Designing a minibinder against an archaeal aspartic protease

A phenylalanine on a loop of the target is the most distinctive residue of this site, lying beside strands that mix aromatic and charged side chains. The target is a clan AA aspartic protease from Archaeoglobales, possibly one domain of it, and the binder is a helical protein of 64 residues. Every structure and outcome here is computed, with a model's score for the predicted interface deciding each verdict in place of an experiment.

Target sequence: MKFFPLVEFPCLGIKVENAFTGKRYPESGEVVAIIDTGYEGFLMLPEDIFTQLEFSKLSMSERTLLMPDGRILKTKGTYGFVIVNDYRVDGFIETSEIGEVILGLEFLSNFRITFDFCLKRLEIDTC

Starting binder: SDFFVRLLKYLAEETNDEFALESVEALRRAKTREEIYEVWVEARDRFFGKEDFEKKMQEVLRER

That phenylalanine is the target's Phe20, which the binder's Leu7, Trp40, Arg44, Phe48 and Met57 touch at the outset. Each trial mutates the template, meaning the best design so far, and is compared with it. All mutations are in the binder.

What does Tyr37→Arg + Met57→Val do, in the third and fourth helices? Prediction: the variant is inferior by the score, and the template stays. Tyr37 had hydrogen-bonded to the target's Glu17 and lain against its Phe81 and Arg88, while Met57 touched Phe20. The variant has no reliable docked position. Placing an arginine near the target's Arg88 could be costly, but the two mutations cannot be separated.

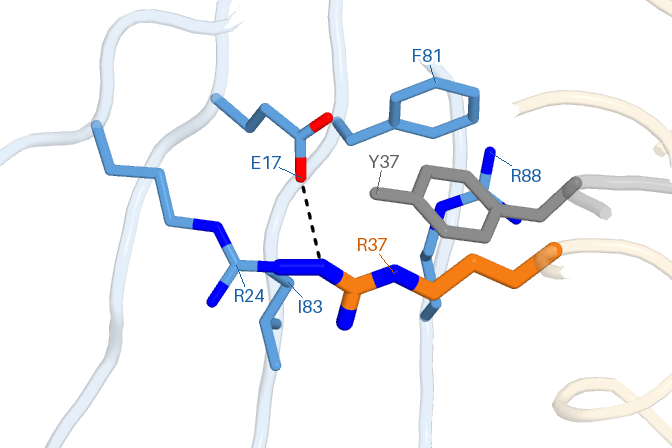
Tyr37→Arg near the target's Glu17, Phe81 and Arg88, with the old side chain gray, the new one orange and target residues blue. Throughout, dashed lines are the polar contacts of just the one model drawn; the text counts only contacts that most of the models share.

How does Val41→Asp fare in the third helix? Prediction: it is superior by the score and becomes the template. Valine made no lasting contact, whereas aspartate forms a salt bridge with the target's Arg88, which probably outweighs the nearby negative charge of Glu17. The binder's Glu34 gives up its own bridge to Arg88, and Tyr37 trades the target's Glu17 for Val89 and the backbone of Asp90.

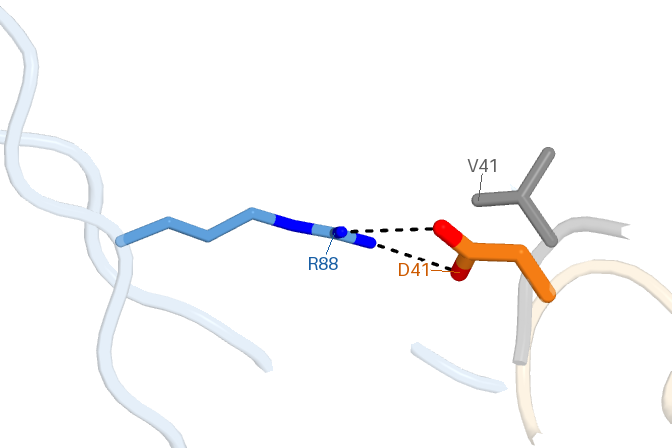
Val41→Asp beside the target's Arg88.

What follows from Phe3→Met + Tyr37→Trp, in the first and third helices? Prediction: the score rates this far inferior, so neither is kept. Phe3 had rested on the target's Phe20 and Tyr79, and Tyr37 had lain against Phe81 and Val89 while hydrogen-bonding to Asp90. Again the model cannot place the binder with confidence. Tryptophan is bulkier and lacks tyrosine's hydroxyl, a plausible cause, though Met3 may share the blame.

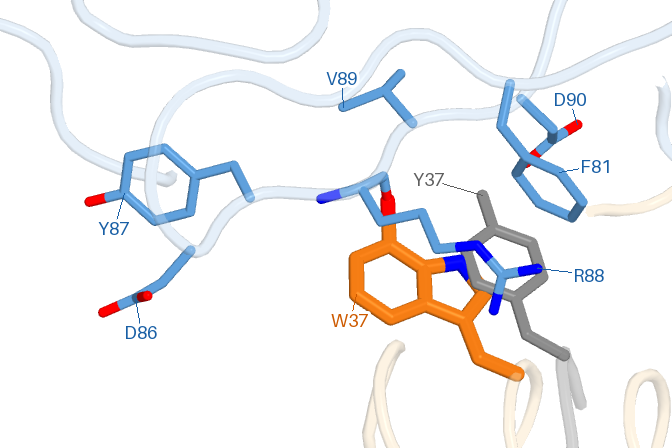
Tyr37→Trp near the target's Phe81, Val89 and Asp90.

What about Phe4→Leu + Phe48→Trp, in the first helix and a loop? Prediction: the score is about level, and the template stands. Leu4 keeps the target's Phe81 and Asp90 but no longer reaches Ala19 or Tyr79. Trp48 touches the target's Phe20, Thr21 and Leu58 just as phenylalanine did, so the larger ring finds no new partner.

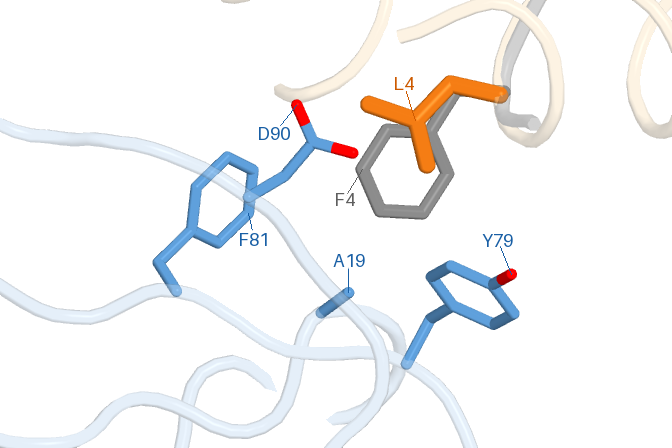
Phe4→Leu with the target's Ala19, Tyr79, Phe81 and Asp90.

How does Phe4→Lys + Trp40→Tyr compare, in the first and third helices? Prediction: it is roughly equal by the score and is not adopted. Lys4 loses the contacts of the phenylalanine ring. Tyr40 leaves the target's Phe20 but preserves the hydrogen bond to the backbone of Ala19 and the packing on Phe81. The binder shifts, bringing its Glu54 against the target's Phe20 and Leu58, which may offset the losses.

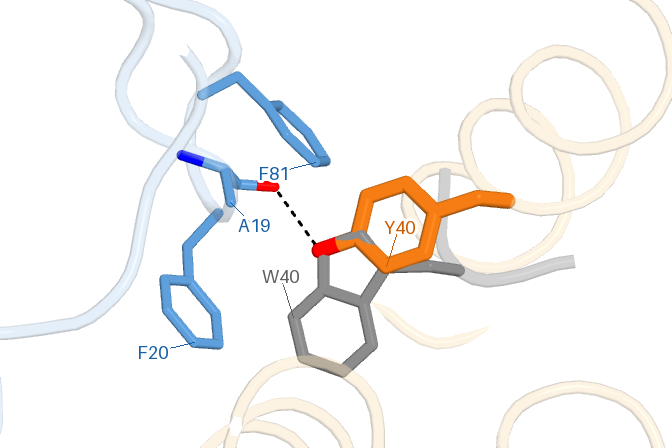
Trp40→Tyr with the target's Ala19, Phe20 and Phe81.

What happens with Asp2→Ser + Glu34→Gln, at the N-terminus and in the third helix? Prediction: the pair is superior by the score, and both enter the template. Neither acid had a stable contact. Ser2 now hydrogen-bonds to the target's Asp90 in place of Ser1, and the backbone of Phe3 bonds there too. Gln34 lies against the target's Tyr87 and Arg88 and bonds to the latter's backbone. Neutral hydrogen-bond donors seem to suit this strand, although either mutation could account for the gain.

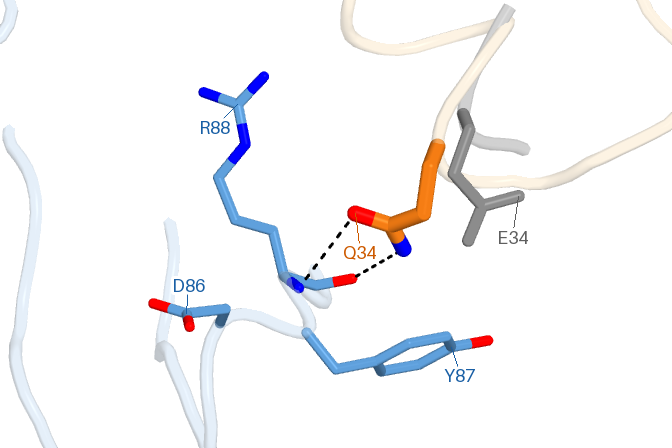
Glu34→Gln near the target's Asp86, Tyr87 and Arg88.

What is the effect of Val24→Ala in the second helix? Prediction: it is inferior by the score and is dropped. Neither side chain has a steady contact with the target. Elsewhere, the backbone of Phe3 loses its bond to the target's Asp90, and the binder's Arg44 comes near the like charge of Arg88. The smaller residue may alter how the helices sit together.

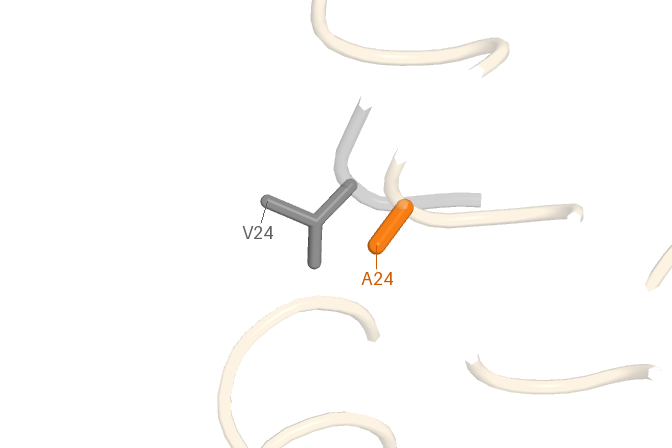
Val24→Ala, with no target residue close enough to draw.

How does Asn16→Gly + Ala43→Phe turn out, in a loop and the third helix? Prediction: the score finds it superior, and both are carried forward. Neither position holds a contact with the target, before or after. The binder's Leu61 gains the target's Leu58, while Arg33 loses Tyr87. These contacts do not explain the result, which may arise within the binder's own fold.

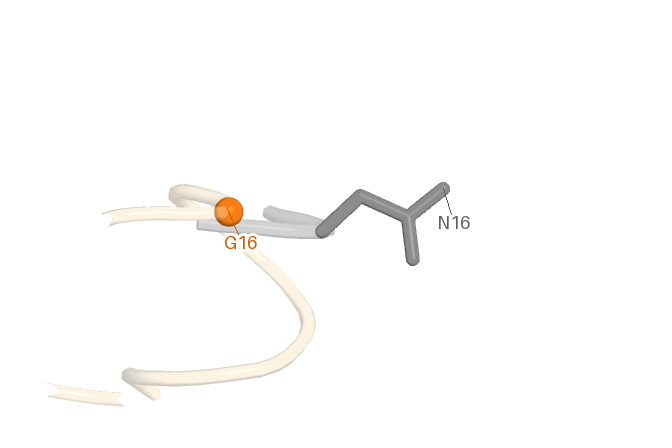
Asn16→Gly, with no target residue within drawing range.

What comes of Arg33→Phe + Gln34→Asp, neighbours in the third helix? Prediction: this is far inferior by the score, leaving the template unchanged. Arg33 had touched the target's Val89 and hydrogen-bonded to Asn110, while Gln34 engaged Tyr87 and Arg88. Neither replacement keeps a regular contact. This edge appears to suit long side chains that donate hydrogen bonds, though the loss cannot be divided between them.

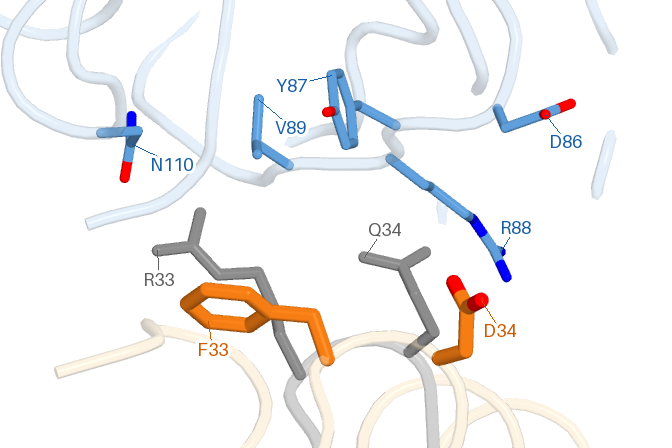
Arg33→Phe + Gln34→Asp near the target's Tyr87, Arg88, Val89 and Asn110.

What does Arg62→Ala do in the fourth helix? Prediction: the score hardly moves, and the template keeps its arginine. Both residues only graze the target's Ser59, so the long charged side chain seems to add little.

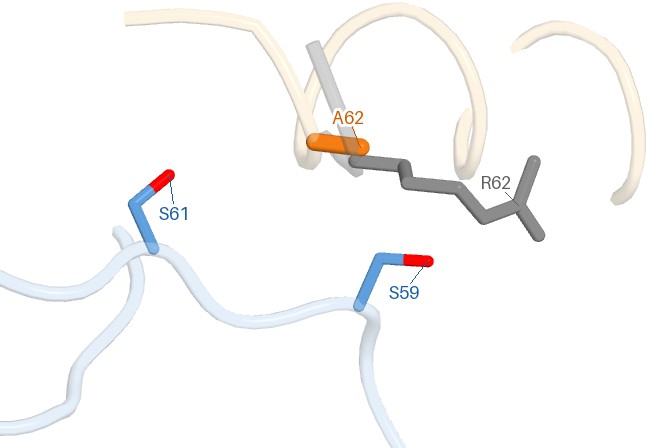
Arg62→Ala near the target's Ser59 and Ser61.

How does Phe4→Tyr perform in the first helix? Prediction: it proves inferior by the score and is set aside. Tyrosine keeps most of the ring's contacts and exchanges packing on the target's Gly80 for hydrogen bonds to the backbones of Tyr79 and Gly80. The binder's Leu61 also leaves the target's Leu58. Since leucine and lysine were tolerated here in paired mutations, the cost may lie in fitting the hydroxyl against the strand. Extra hydrogen bonds do not guarantee a gain.

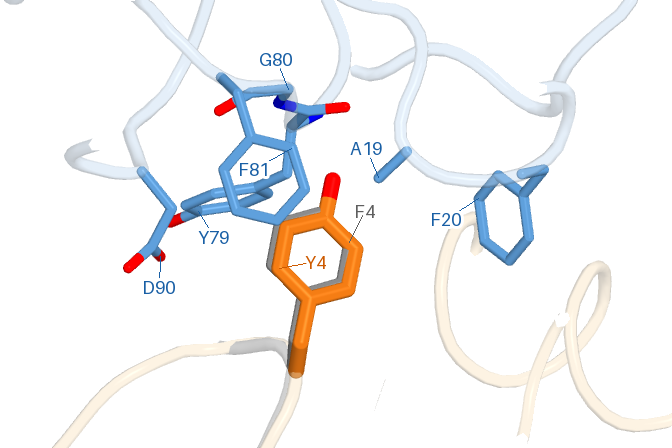
Phe4→Tyr with the target's Phe20, Tyr79, Gly80 and Phe81.

What results from Leu7→Ile + Arg64→Gln, in the first helix and at the C-terminus? Prediction: the combination is inferior by the score and is not retained. Ile7 still touches the target's Phe20, but Gln64 merely brushes Ser61, to which the backbone of Arg64 had bonded. The binder's Ser2 loses the target's Asp90 to Ser1, and Phe4 comes off Gly80.

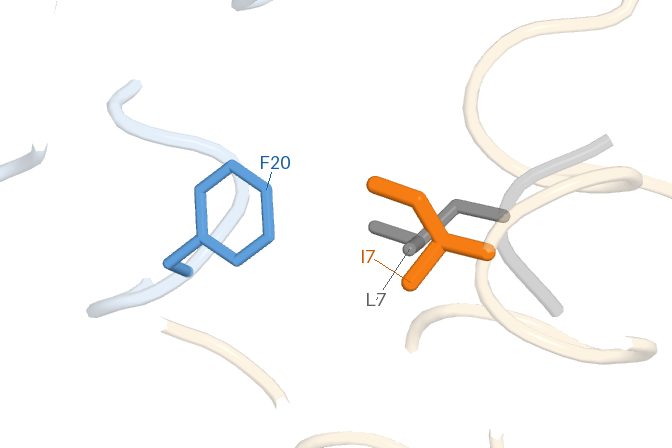
Leu7→Ile beside the target's Phe20.

And what of Arg64→Gln alone? Prediction: by the score it is superior, and it joins the template. Gln64 keeps the backbone bond to the target's Ser61 and adds packing on Tyr79, while the binder's Arg33 regains Tyr87. A neutral amide may settle more easily here. This points to Ile7 as the liability in the previous trial, perhaps because branching close to the backbone disturbs the first helix.

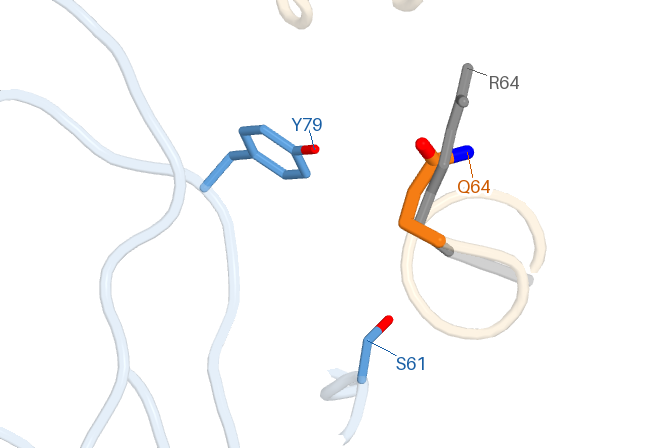
Arg64→Gln with the target's Ser61 and Tyr79.

Where does Trp40→Leu + Gln64→Tyr lead, in the third helix and at the C-terminus? Prediction: to a design far inferior by the score, which is discarded. Trp40 had bonded to the backbone of the target's Ala19 and packed against Phe20 and Phe81. Leucine cannot make that side-chain bond and scarcely reaches Phe81. Tyr64 keeps the target's Tyr79 but loses Ser61, and the binder's Gln58 loses backbone bonds with Ser59. The earlier tolerance of Tyr40 suggests a need for an aromatic donor, but Tyr64 may also contribute.

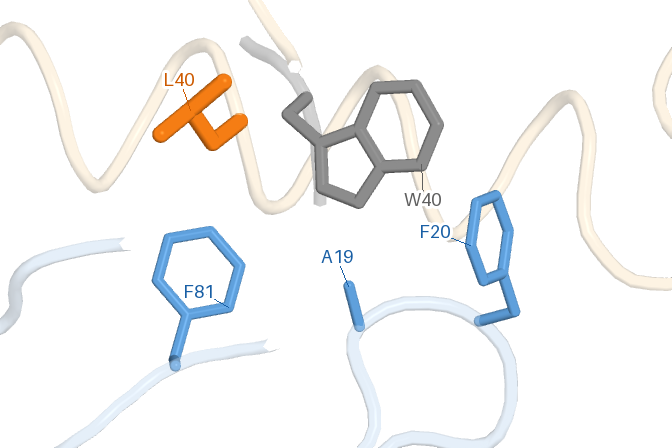
Trp40→Leu with the target's Ala19, Phe20 and Phe81.

What does Leu11→Ile change in the first helix? Prediction: the two designs are about even by the score, so the template remains. Neither residue makes a sustained target contact. New packing elsewhere, including the binder's Phe53 on the target's Phe20, may balance the hydrogen bonds lost at Asp90 and Ser59.

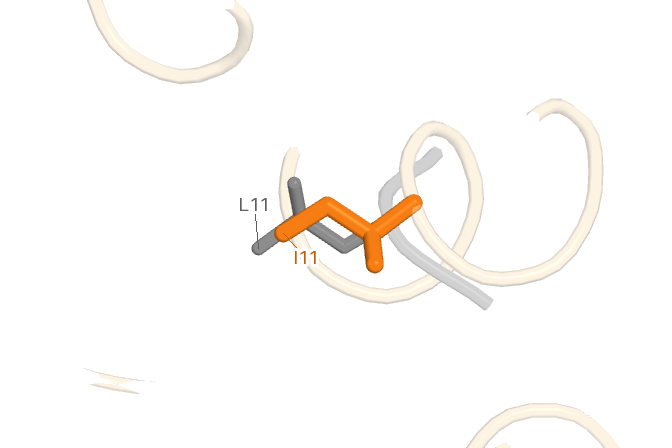
Leu11→Ile, with no target residue near enough to show.

How does Tyr10→Lys + Met57→Val fare, in the first and fourth helices? Prediction: the score marks it inferior, and neither is taken up. Position 10 has no steady target contact either way, and Val57 still touches the target's Phe20. However, the binder's Gln58, Leu61 and Gln64 lose contacts with the target's Ser59, Leu58 and Tyr79, respectively. Short, branched valine may unsettle the fourth helix, though it is never tested alone.

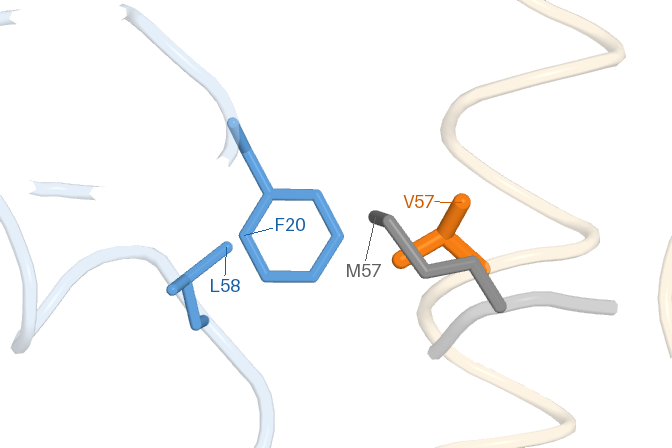
Met57→Val near the target's Phe20 and Leu58.

What is the effect of Arg44→His in the third helix? Prediction: it is far inferior by the score, and arginine stays. Arg44 had formed a salt bridge with the target's Glu17, bonded to the backbone of Ala19 and lain against Phe20. Histidine still touches Phe20 and bonds to its backbone, but loses the other two links, probably because it is shorter and mostly uncharged. The binder's Phe48 also slips off the target's Phe20 and Thr21.

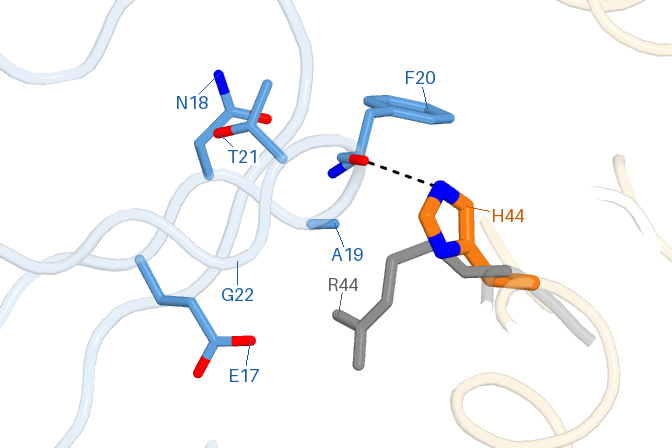
Arg44→His near the target's Glu17, Ala19, Phe20 and Thr21.

The best design overall carries Asp2→Ser + Asn16→Gly + Glu34→Gln + Val41→Asp + Ala43→Phe + Arg64→Gln. It is far superior to the start by the score, and its interface is predicted with confidence.

Final binder: SSFFVRLLKYLAEETGDEFALESVEALRRAKTRQEIYEVWDEFRDRFFGKEDFEKKMQEVLREQ

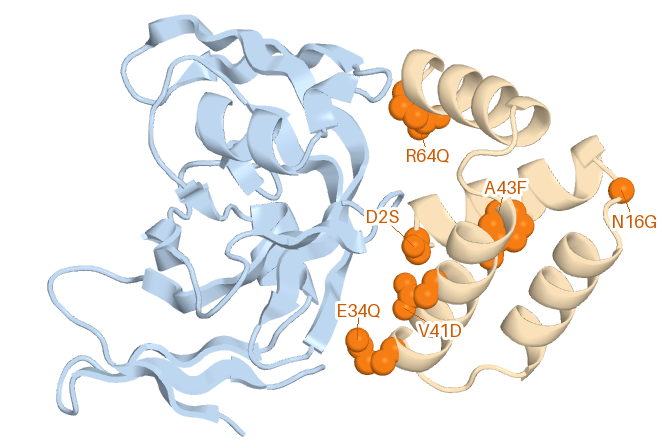
The whole final complex, with the target pale blue, the binder pale orange and the side chains that differ from the start as orange spheres.

The predictions favor a binder that surrounds the target's Phe20 with nonpolar side chains, here Phe4, Leu7, Trp40, Phe48, Met57 and Leu61, and matches the neighbouring charges. Single mutations give the clearest support to arginine at binder position 44, for the target's Glu17 and Ala19 backbone, aspartate at 41, for its Arg88, and glutamine at 64, for its Ser61 and Tyr79.

Paired mutations suggest, less firmly, tyrosine at 37 and serine at 2 for the target's Asp90, and an aromatic hydrogen-bond donor at 40 for its Ala19 and Phe81. They also point to long polar side chains at 33 and 34 along the target's Tyr87 to Val89. Binder positions 11, 48 and 62 appear more forgiving.

The predictions disfavor histidine at 44, tyrosine at 4, alanine at 24 and probably isoleucine at 7. Replacing Tyr37, putting leucine at 40 or valine at 57, and giving up Arg33 and Gln34 also look risky, though each was tried only in combination.